# Fitting a helical minibinder to an AN1-type domain

The surface this binder covers is a patch of short strands and loops, where aromatic and aliphatic side chains mingle with charged ones. It belongs to an AN1-type domain-containing protein from Chloroflexota.

Target sequence, possibly one domain of the protein: MAGDRCALGGRLRRCKRPPRDTCQYCARPICEEHAYVLEGYDAVCVRPPCTAKHDDLPVHHEYVRGVRLRNRDGLCGFDGCEYSPSFDCSKCGGRFCLRHLSDELYPSVGSRGDAEMAIVCAHCWKRRTIWSKP

The three-helix, 74-residue starting binder: QEDEEEIEFLIERLQRLLARLEKGHNEKMIRIFESYLDVLSSLVPRIGNERYNLEVARFIQQVRMILKRFKRRQ

Here is the predicted structure of the unmutated complex.
């Protein structure tokens, strides 16, 4: 386990408890009191960026499953669209028609702050606000 | 028809991306640009209107020449 104590809490009320695990998203050592999830193989701290990432994964997995089913039928991955796909979303790998893709400046994670052009579906574009935070 | 609509969307996308390239470019932007052009080029033979096809082909040629200039600047 990293560190001598839980890395959560503010400057005035830093946690003093020994850690039970490290957050799988931010790598901070966490105690039971500062864990959002601490069960089985999952360890997630209470920090909003980390809880948002944890909660986003099952939503995203279900979305990708639906897109792949539609792609297997030769359809754009967007629910209800009857057009043939033209391109891959560079984030989820699903195939969409151009009506349901955009070329966006997609942010990178962390302190660099650099953005690079990517062809993305609206779902993956929306998710950037979750996954671009440290 | 679906192909003509796709061509119009591609032209619009290429025009917007060209404006971004003129302000600042990198290898990923150029690759996206090239992928749009490749799909656009593949759609032109499927259109039954020769005048339209020549117009689109001329646009493609103009844009490829501009892209060539950006690639040389690297």
């Amino acid at each position: 386990m990293a560190g001598d104590r839980c890395a959560l809490g503010g400057r005035l009320r830093r946690c003093k408890r020994p850690p039970r695990d490290t957050c799988q998203y931010c790598a901070r050592p966490i105690c039971e009191e500062h864990a959002y999830v601490l069960e089985g193989y999952d360890a997630v701290c209470v920090r909003p960026p980390c809880t948002a990432k944890h909660d986003d994964l099952p939503v995203h997995h279900e979305y990708v499953r639906g897109v792949r089913l539609r792609n297997r039928d030769g359809l754009c991955g967007f629910d209800g669209c009857e057009y043939s796909p033209s391109f891959d979303c560079s984030k989820c790998g699903g195939r969409f028609c151009l009506r349901h893709l955009s070329d966006e400046l997609y942010p990178s994670v962390g302190s660099r702050g650099d953005a690079e052009m990517a062809i993305v579906c609206a779902h993956c574009w929306k998710r950037r606000t979750i996954w671009s935070k440290p | 028809q679906e192909d003509e609509e796709e061509i119009e969307f591609l032209i619009e996308r290429l025009q917007r991306l060209l404006a971004r390239l003129e302000k600042g470019h990198n290898e990923k932007m150029i690759r996206i640009f090239e992928s749009y052009l490749d799909v656009l080029s593949s759609l032109v033979p499927r259109i039954g209107n020769e005048r339209y096809n020549l117009e689109v082909a001329r646009f493609i040629q103009q844009v490829r020449m501009i892209l060539k200039r950006f690639k040389r600047r690297q």

All structures and binding effects here are computed and would need confirming by experiment. Each step mutates the best design so far, called the parent. The first parent has no reliably modelled position on the target.

## Step 1: Leu10→Ile/Arg20→Gln

This pair of helix 1 mutations is predicted to diminish binding. One rebranches a hydrophobic side chain and the other removes a positive charge, but neither design docks convincingly, so contacts cannot explain the result.

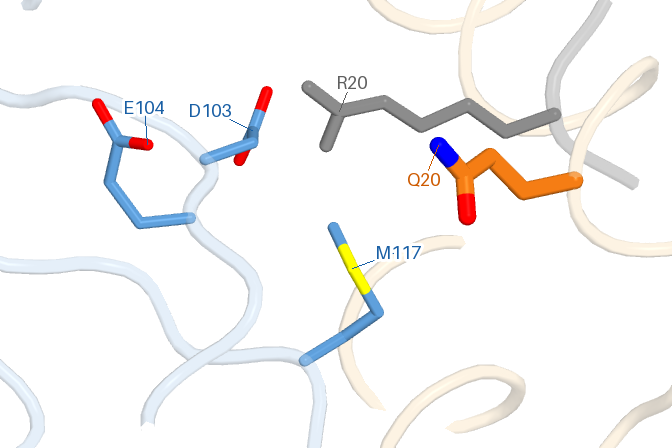
Arg20→Gln near the target's Asp103, Glu104 and Met117, with the old side chain gray, the new one orange and target residues blue. In every panel, a dashed line is a polar contact in that particular model; only those that persist from model to model count as bonds in the text.

## Step 2: Ile32→Arg

Ile32→Arg gives a poorer predicted binder. It puts a long, charged side chain in place of a hydrophobic one on helix 2. The placement stays uncertain, leaving no interface to interpret.

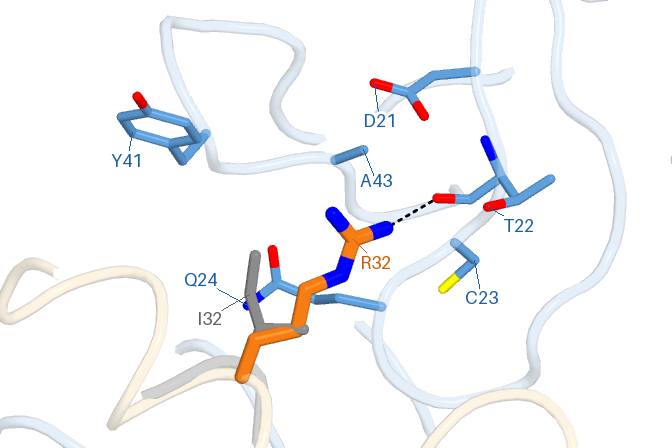
Ile32→Arg, with the old binder laid onto the new pose, near target residues including Asp21, Gln24 and Tyr41.

## Step 3: Glu5→Lys/Glu6→Pro/Arg20→His

These mutations are expected to reduce affinity. Proline may disturb helix 1, though without a dependable pose none of the three can be singled out. The starting design remains the parent.

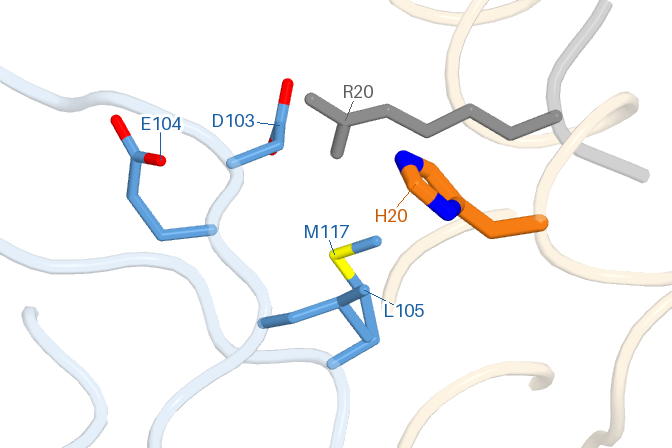
Arg20→His beside the target's Asp103, Glu104, Leu105 and Met117.

## Step 4: Glu2→Gln

Glu2→Gln is predicted to boost binding, and it is carried forward. The binder now settles into a defined position, with Gln2, at the start of helix 1, resting against the target's Tyr83 and hydrogen bonding to the Ser84 backbone. An amide can donate hydrogen bonds where a carboxylate only accepts them, and it may sit more easily against an aromatic ring.

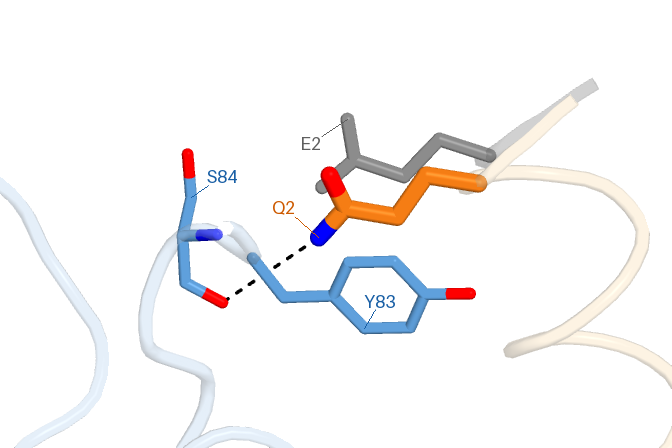
Glu2→Gln with the target's Tyr83 and Ser84.

## Step 5: Glu5→Asp/Arg13→Lys

The result is a poorer predicted binder, and its docking becomes unreliable. In the parent, Glu5 lies against the target's Tyr83, hydrogen bonds to it and forms a salt bridge with Arg99. The binder's Arg13 hydrogen bonds to the backbone of target Leu98 and Leu101. Both mutations preserve charge, so reach and geometry probably matter at one or both positions.

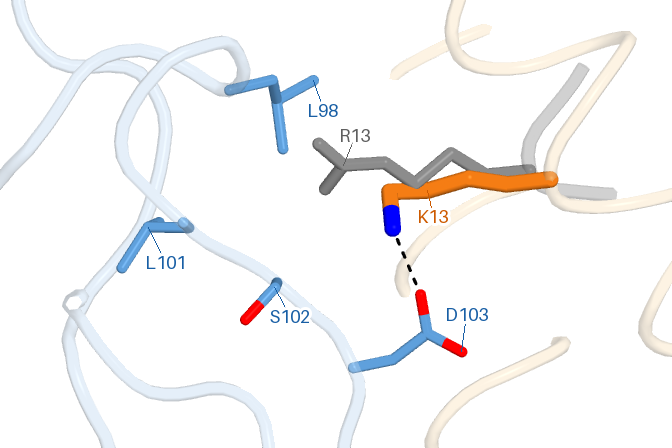
Arg13→Lys near the target's Leu98, Leu101, Ser102 and Asp103.

## Step 6: Glu6→Asn/Phe70→Ile

This combination is expected to enhance affinity and becomes the parent. Asn6 gives up Glu6's hydrogen bond to the target's Ser86 but stays against Leu98, where the binder's Phe9 and Arg13 gain contact. A shorter, neutral residue may let helix 1 nestle closer. Position 70, on helix 3, has no lasting target contact either way, though an indirect contribution is possible.

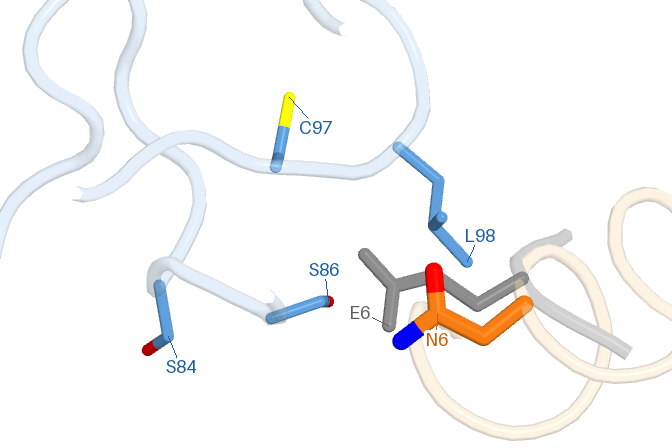
Glu6→Asn among the target's Ser84, Ser86, Cys97 and Leu98.

## Step 7: Glu5→Val/Arg16→Tyr

Together these are predicted to diminish binding sharply, and the pose is no longer trustworthy. Valine cannot reproduce Glu5's polar bonds to the target's Tyr83 and Arg99. The binder's Arg16 only grazes target Asp103 in the parent, which makes position 5 the likelier cause.

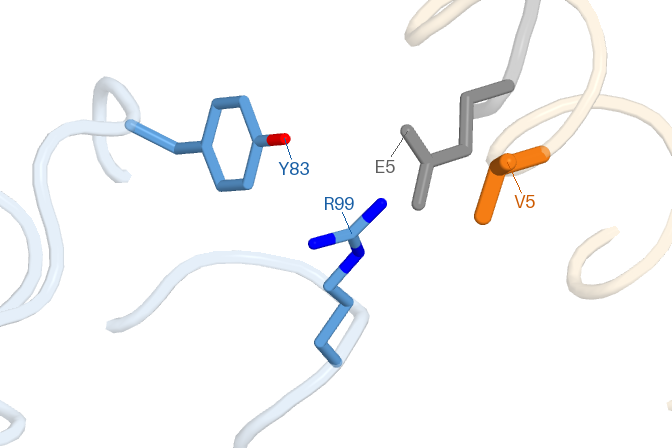
Glu5→Val beside the target's Tyr83 and Arg99.

## Step 8: Phe9→Gln/Arg16→Tyr/Met29→Ile

These changes make a poorer predicted binder. Phe9 leans on the target's Leu98 and Arg99, while Gln9 keeps only Leu98, and a polar amide may suit that leucine less well. Tyr16 merely brushes target Asp103 and Met117, and Ile29 preserves Met29's contact with Met117. Elsewhere, the binder's Glu5 gains packing against Arg99 and its Ile32 loses Ala118.

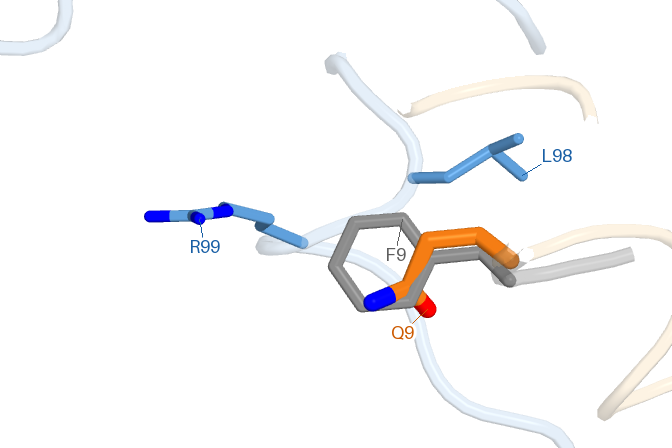
Phe9→Gln next to the target's Leu98 and Arg99.

## Step 9: Phe9→Ile/Val39→Lys/Glu55→Lys

This trio is expected to enhance affinity greatly, and all three are kept. Like Gln9, Ile9 touches the target's Leu98 without Arg99, but it offers a compact hydrophobic surface. Lys39, on helix 2, takes over valine's contact with target Phe87, plausibly through its hydrocarbon stem. Position 55, on helix 3, stays clear of the target, and the binder's Arg13 loses its packing against Leu98. These contacts do not account for so large a gain or reveal which mutation supplies it.

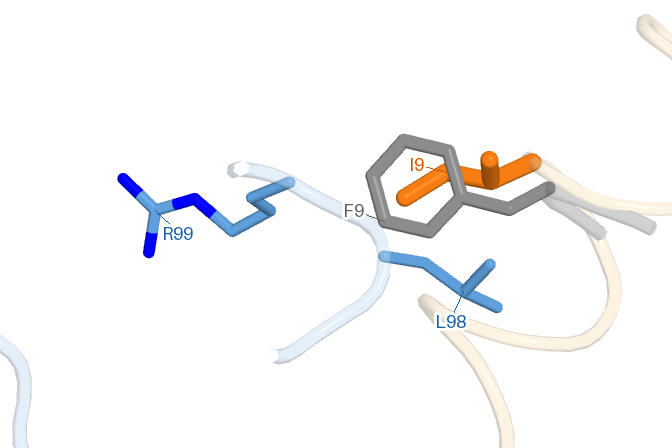
Phe9→Ile next to the target's Leu98 and Arg99.

## Step 10: Tyr52→Leu

Predicted binding is essentially unchanged, so the parent stays. Neither side chain at this helix 3 position engages the target consistently.

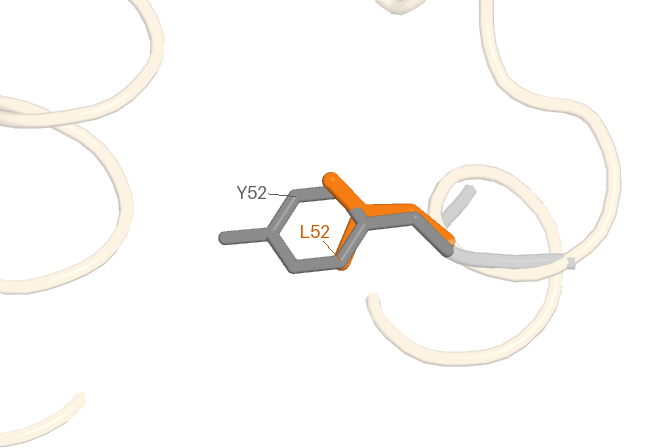
Tyr52→Leu, with no target residue close enough to draw.

## Step 11: Gln62→Glu

Gln62→Glu is expected to leave affinity about the same and is not adopted. The added negative charge sits on helix 3, outside the interface.

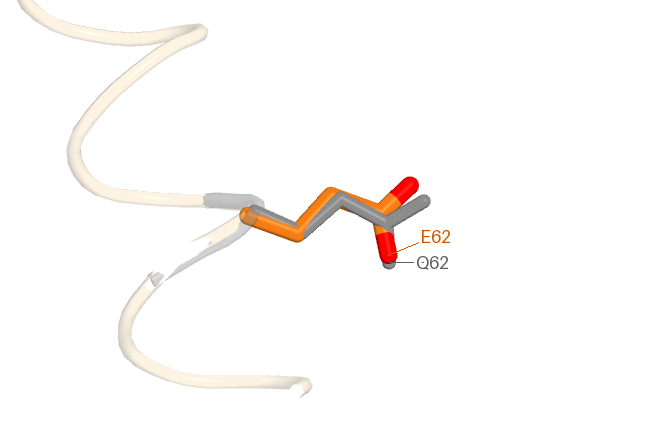
Gln62→Glu, with no target residue near enough to show.

## Step 12: Leu17→Phe

The variant is a comparable predicted binder, and Leu17 is retained. Leucine at this helix 1 position only skims the target's Asp103 and Met117. The larger ring presses against both, and the binder's Arg20 gains a salt bridge to Asp103, yet the added contact brings no clear benefit.

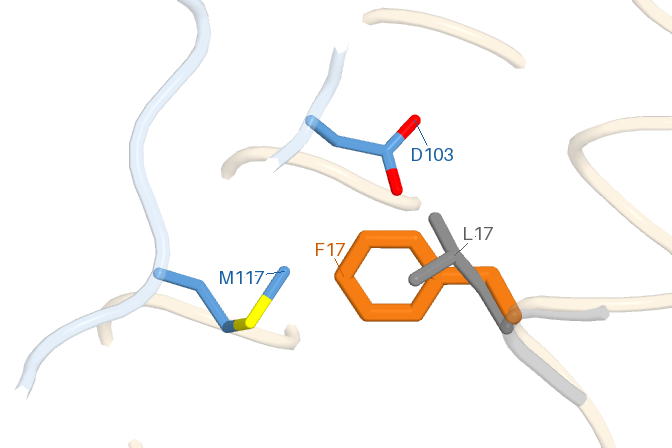
Leu17→Phe beside the target's Asp103 and Met117.

## Step 13: Asn6→Trp/Met29→Ile/Ile32→Trp

These mutations are predicted to diminish binding substantially. Trp6 spreads beyond the target's Leu98 to Tyr83, Cys97 and Arg99. Meanwhile the binder's Gln2 loses its hydrogen bond to Ser84, and its Glu5 lets go of Tyr83, suggesting that the bulky ring crowds them. On helix 2, Ile29 still meets target Met117, and Trp32 still covers Met117, Ala118 and Ile119, though either could add to the loss.

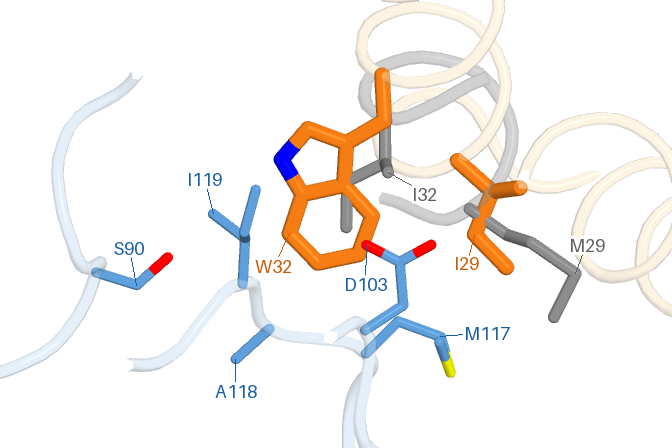
Ile32→Trp and Met29→Ile near target residues including Met117, Ala118 and Ile119.

## Step 14: Pro45→Arg

Expected affinity hardly moves, and the parent is kept. Neither proline nor arginine makes sustained contact with the target from this part of helix 2.

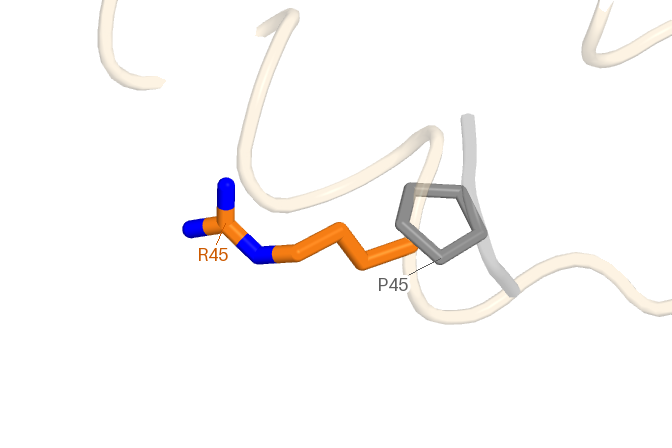
Pro45→Arg, with no target residue in drawing range.

## Step 15: Gln2→Leu/Glu5→Ala/Ser35→Asp

This set is expected to reduce affinity. Leu2 still rests on the target's Tyr83 but lacks the amide that bonds to Ser84, and Ala5 gives up Glu5's hold on Tyr83 and Arg99. On helix 2, Ser35 lightly touches target Phe87 and Ile119, and Asp35 only Phe87. The missing polar bonds are a plausible cause, as is a charge beside hydrophobic residues.

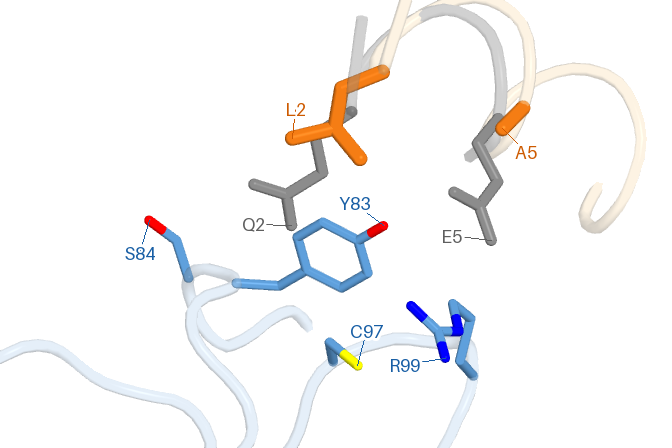
Gln2→Leu and Glu5→Ala with the target's Tyr83, Ser84, Cys97 and Arg99.

## Step 16: Glu5→Asp/Leu10→Glu/Leu17→Arg

The outcome is a much poorer predicted binder, with no dependable pose. Asp5 may be too short to bridge the target's Tyr83 and Arg99. Glu10 puts a charge where leucine lay against target Leu98, and Arg17 adds another at a site that only skimmed Asp103 and Met117. Their separate effects are unknown.

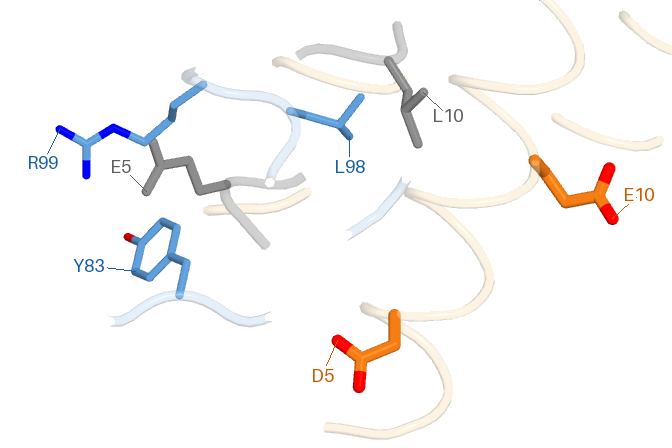
Glu5→Asp and Leu10→Glu, with the variant laid onto the parent's pose, near the target's Tyr83, Leu98 and Arg99.

## Step 17: Arg13→Met/Tyr36→Phe

This pair is predicted to diminish binding greatly. Met13 touches the target's Leu98 but cannot make arginine's hydrogen bonds to the Leu98 and Leu101 backbone. Phe36, on helix 2, stays against target Phe87 and Ile119 but loses tyrosine's contact and hydrogen bond with Asp103. The binder's Leu17 gains packing against Met117, while its Glu5 and Ile32 lose packing against Tyr83 and Ala118, respectively. Hydrophobic contact seems a poor substitute for the lost bonds.

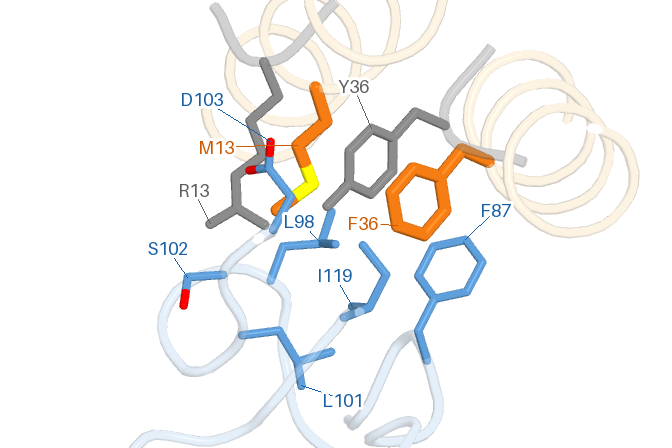
Tyr36→Phe and Arg13→Met near target residues including Phe87, Leu98, Leu101 and Asp103.

## Step 18: Gln2→Met/Leu17→Tyr

These two are expected to reduce affinity markedly. Met2 stays against the target's Tyr83 but loses the Ser84 hydrogen bond, and the binder's Glu5 detaches from Tyr83. Tyr17 leans on target Asp103, with which the binder's Arg20 gains a salt bridge. The similar Phe17 made little predicted difference, which points toward position 2 without clearing tyrosine.

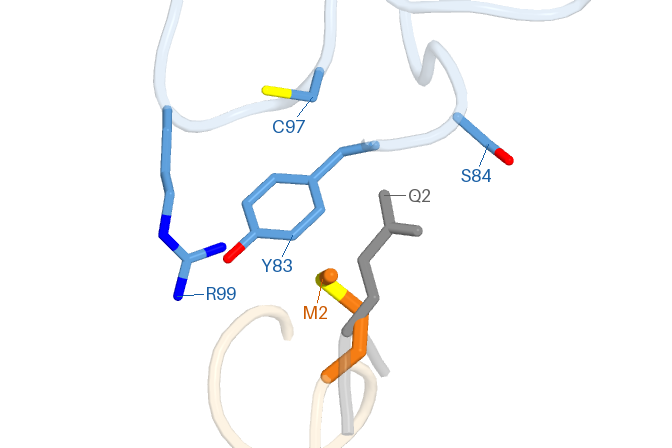
Gln2→Met with the target's Tyr83, Ser84, Cys97 and Arg99.

## The final design

The best design comes from step 9 and carries Glu2→Gln/Glu6→Asn/Phe9→Ile/Val39→Lys/Glu55→Lys/Phe70→Ile. It is a far better predicted binder than the start, with a confidently modelled interface.

Final sequence: QQDEENIEILIERLQRLLARLEKGHNEKMIRIFESYLDKLSSLVPRIGNERYNLKVARFIQQVRMILKRIKRRQ

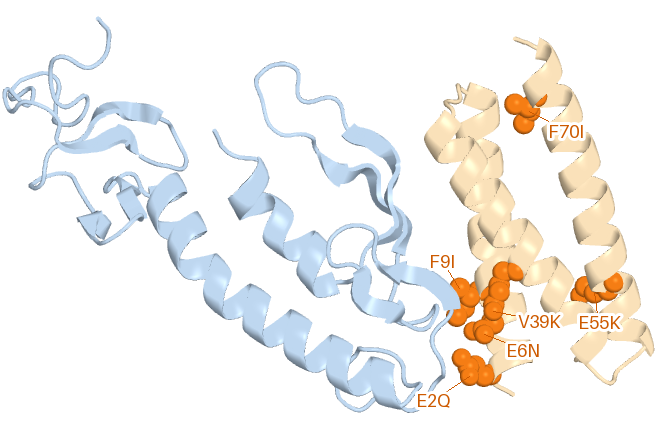
The final complex, with the target pale blue, the binder pale orange and side chains that differ from the start as orange spheres.

## What this target wants

The predictions favor precise polar contacts around hydrophobic packing. On helix 1, they favor an amide at position 2 for the target's Tyr83 and Ser84, glutamate at 5 for Tyr83 and Arg99, and arginine at 13 for the Leu98 and Leu101 backbone. Target Leu98 is covered by a compact Asn6 and the aliphatic Ile9 and Leu10. In the final model, the binder's Arg16 also pairs with Asp103, and its Arg20 rests on Met117.

On helix 2, the favored design uses hydrophobic Met29 and Ile32 along the target's Met117–Ile119 strand. Its Tyr36 offers a ring to Phe87 and Ile119 and a hydroxyl to Asp103, while Lys39 lies against Phe87.

The predictions argue against shortening Glu5, removing the polar groups at binder positions 2, 5, 13 or 36, adding bulk at 6, or putting charge at 10 or 32, although most of this evidence comes from combined mutations. The single changes at positions 17, 45, 52 and 62 make little predicted difference.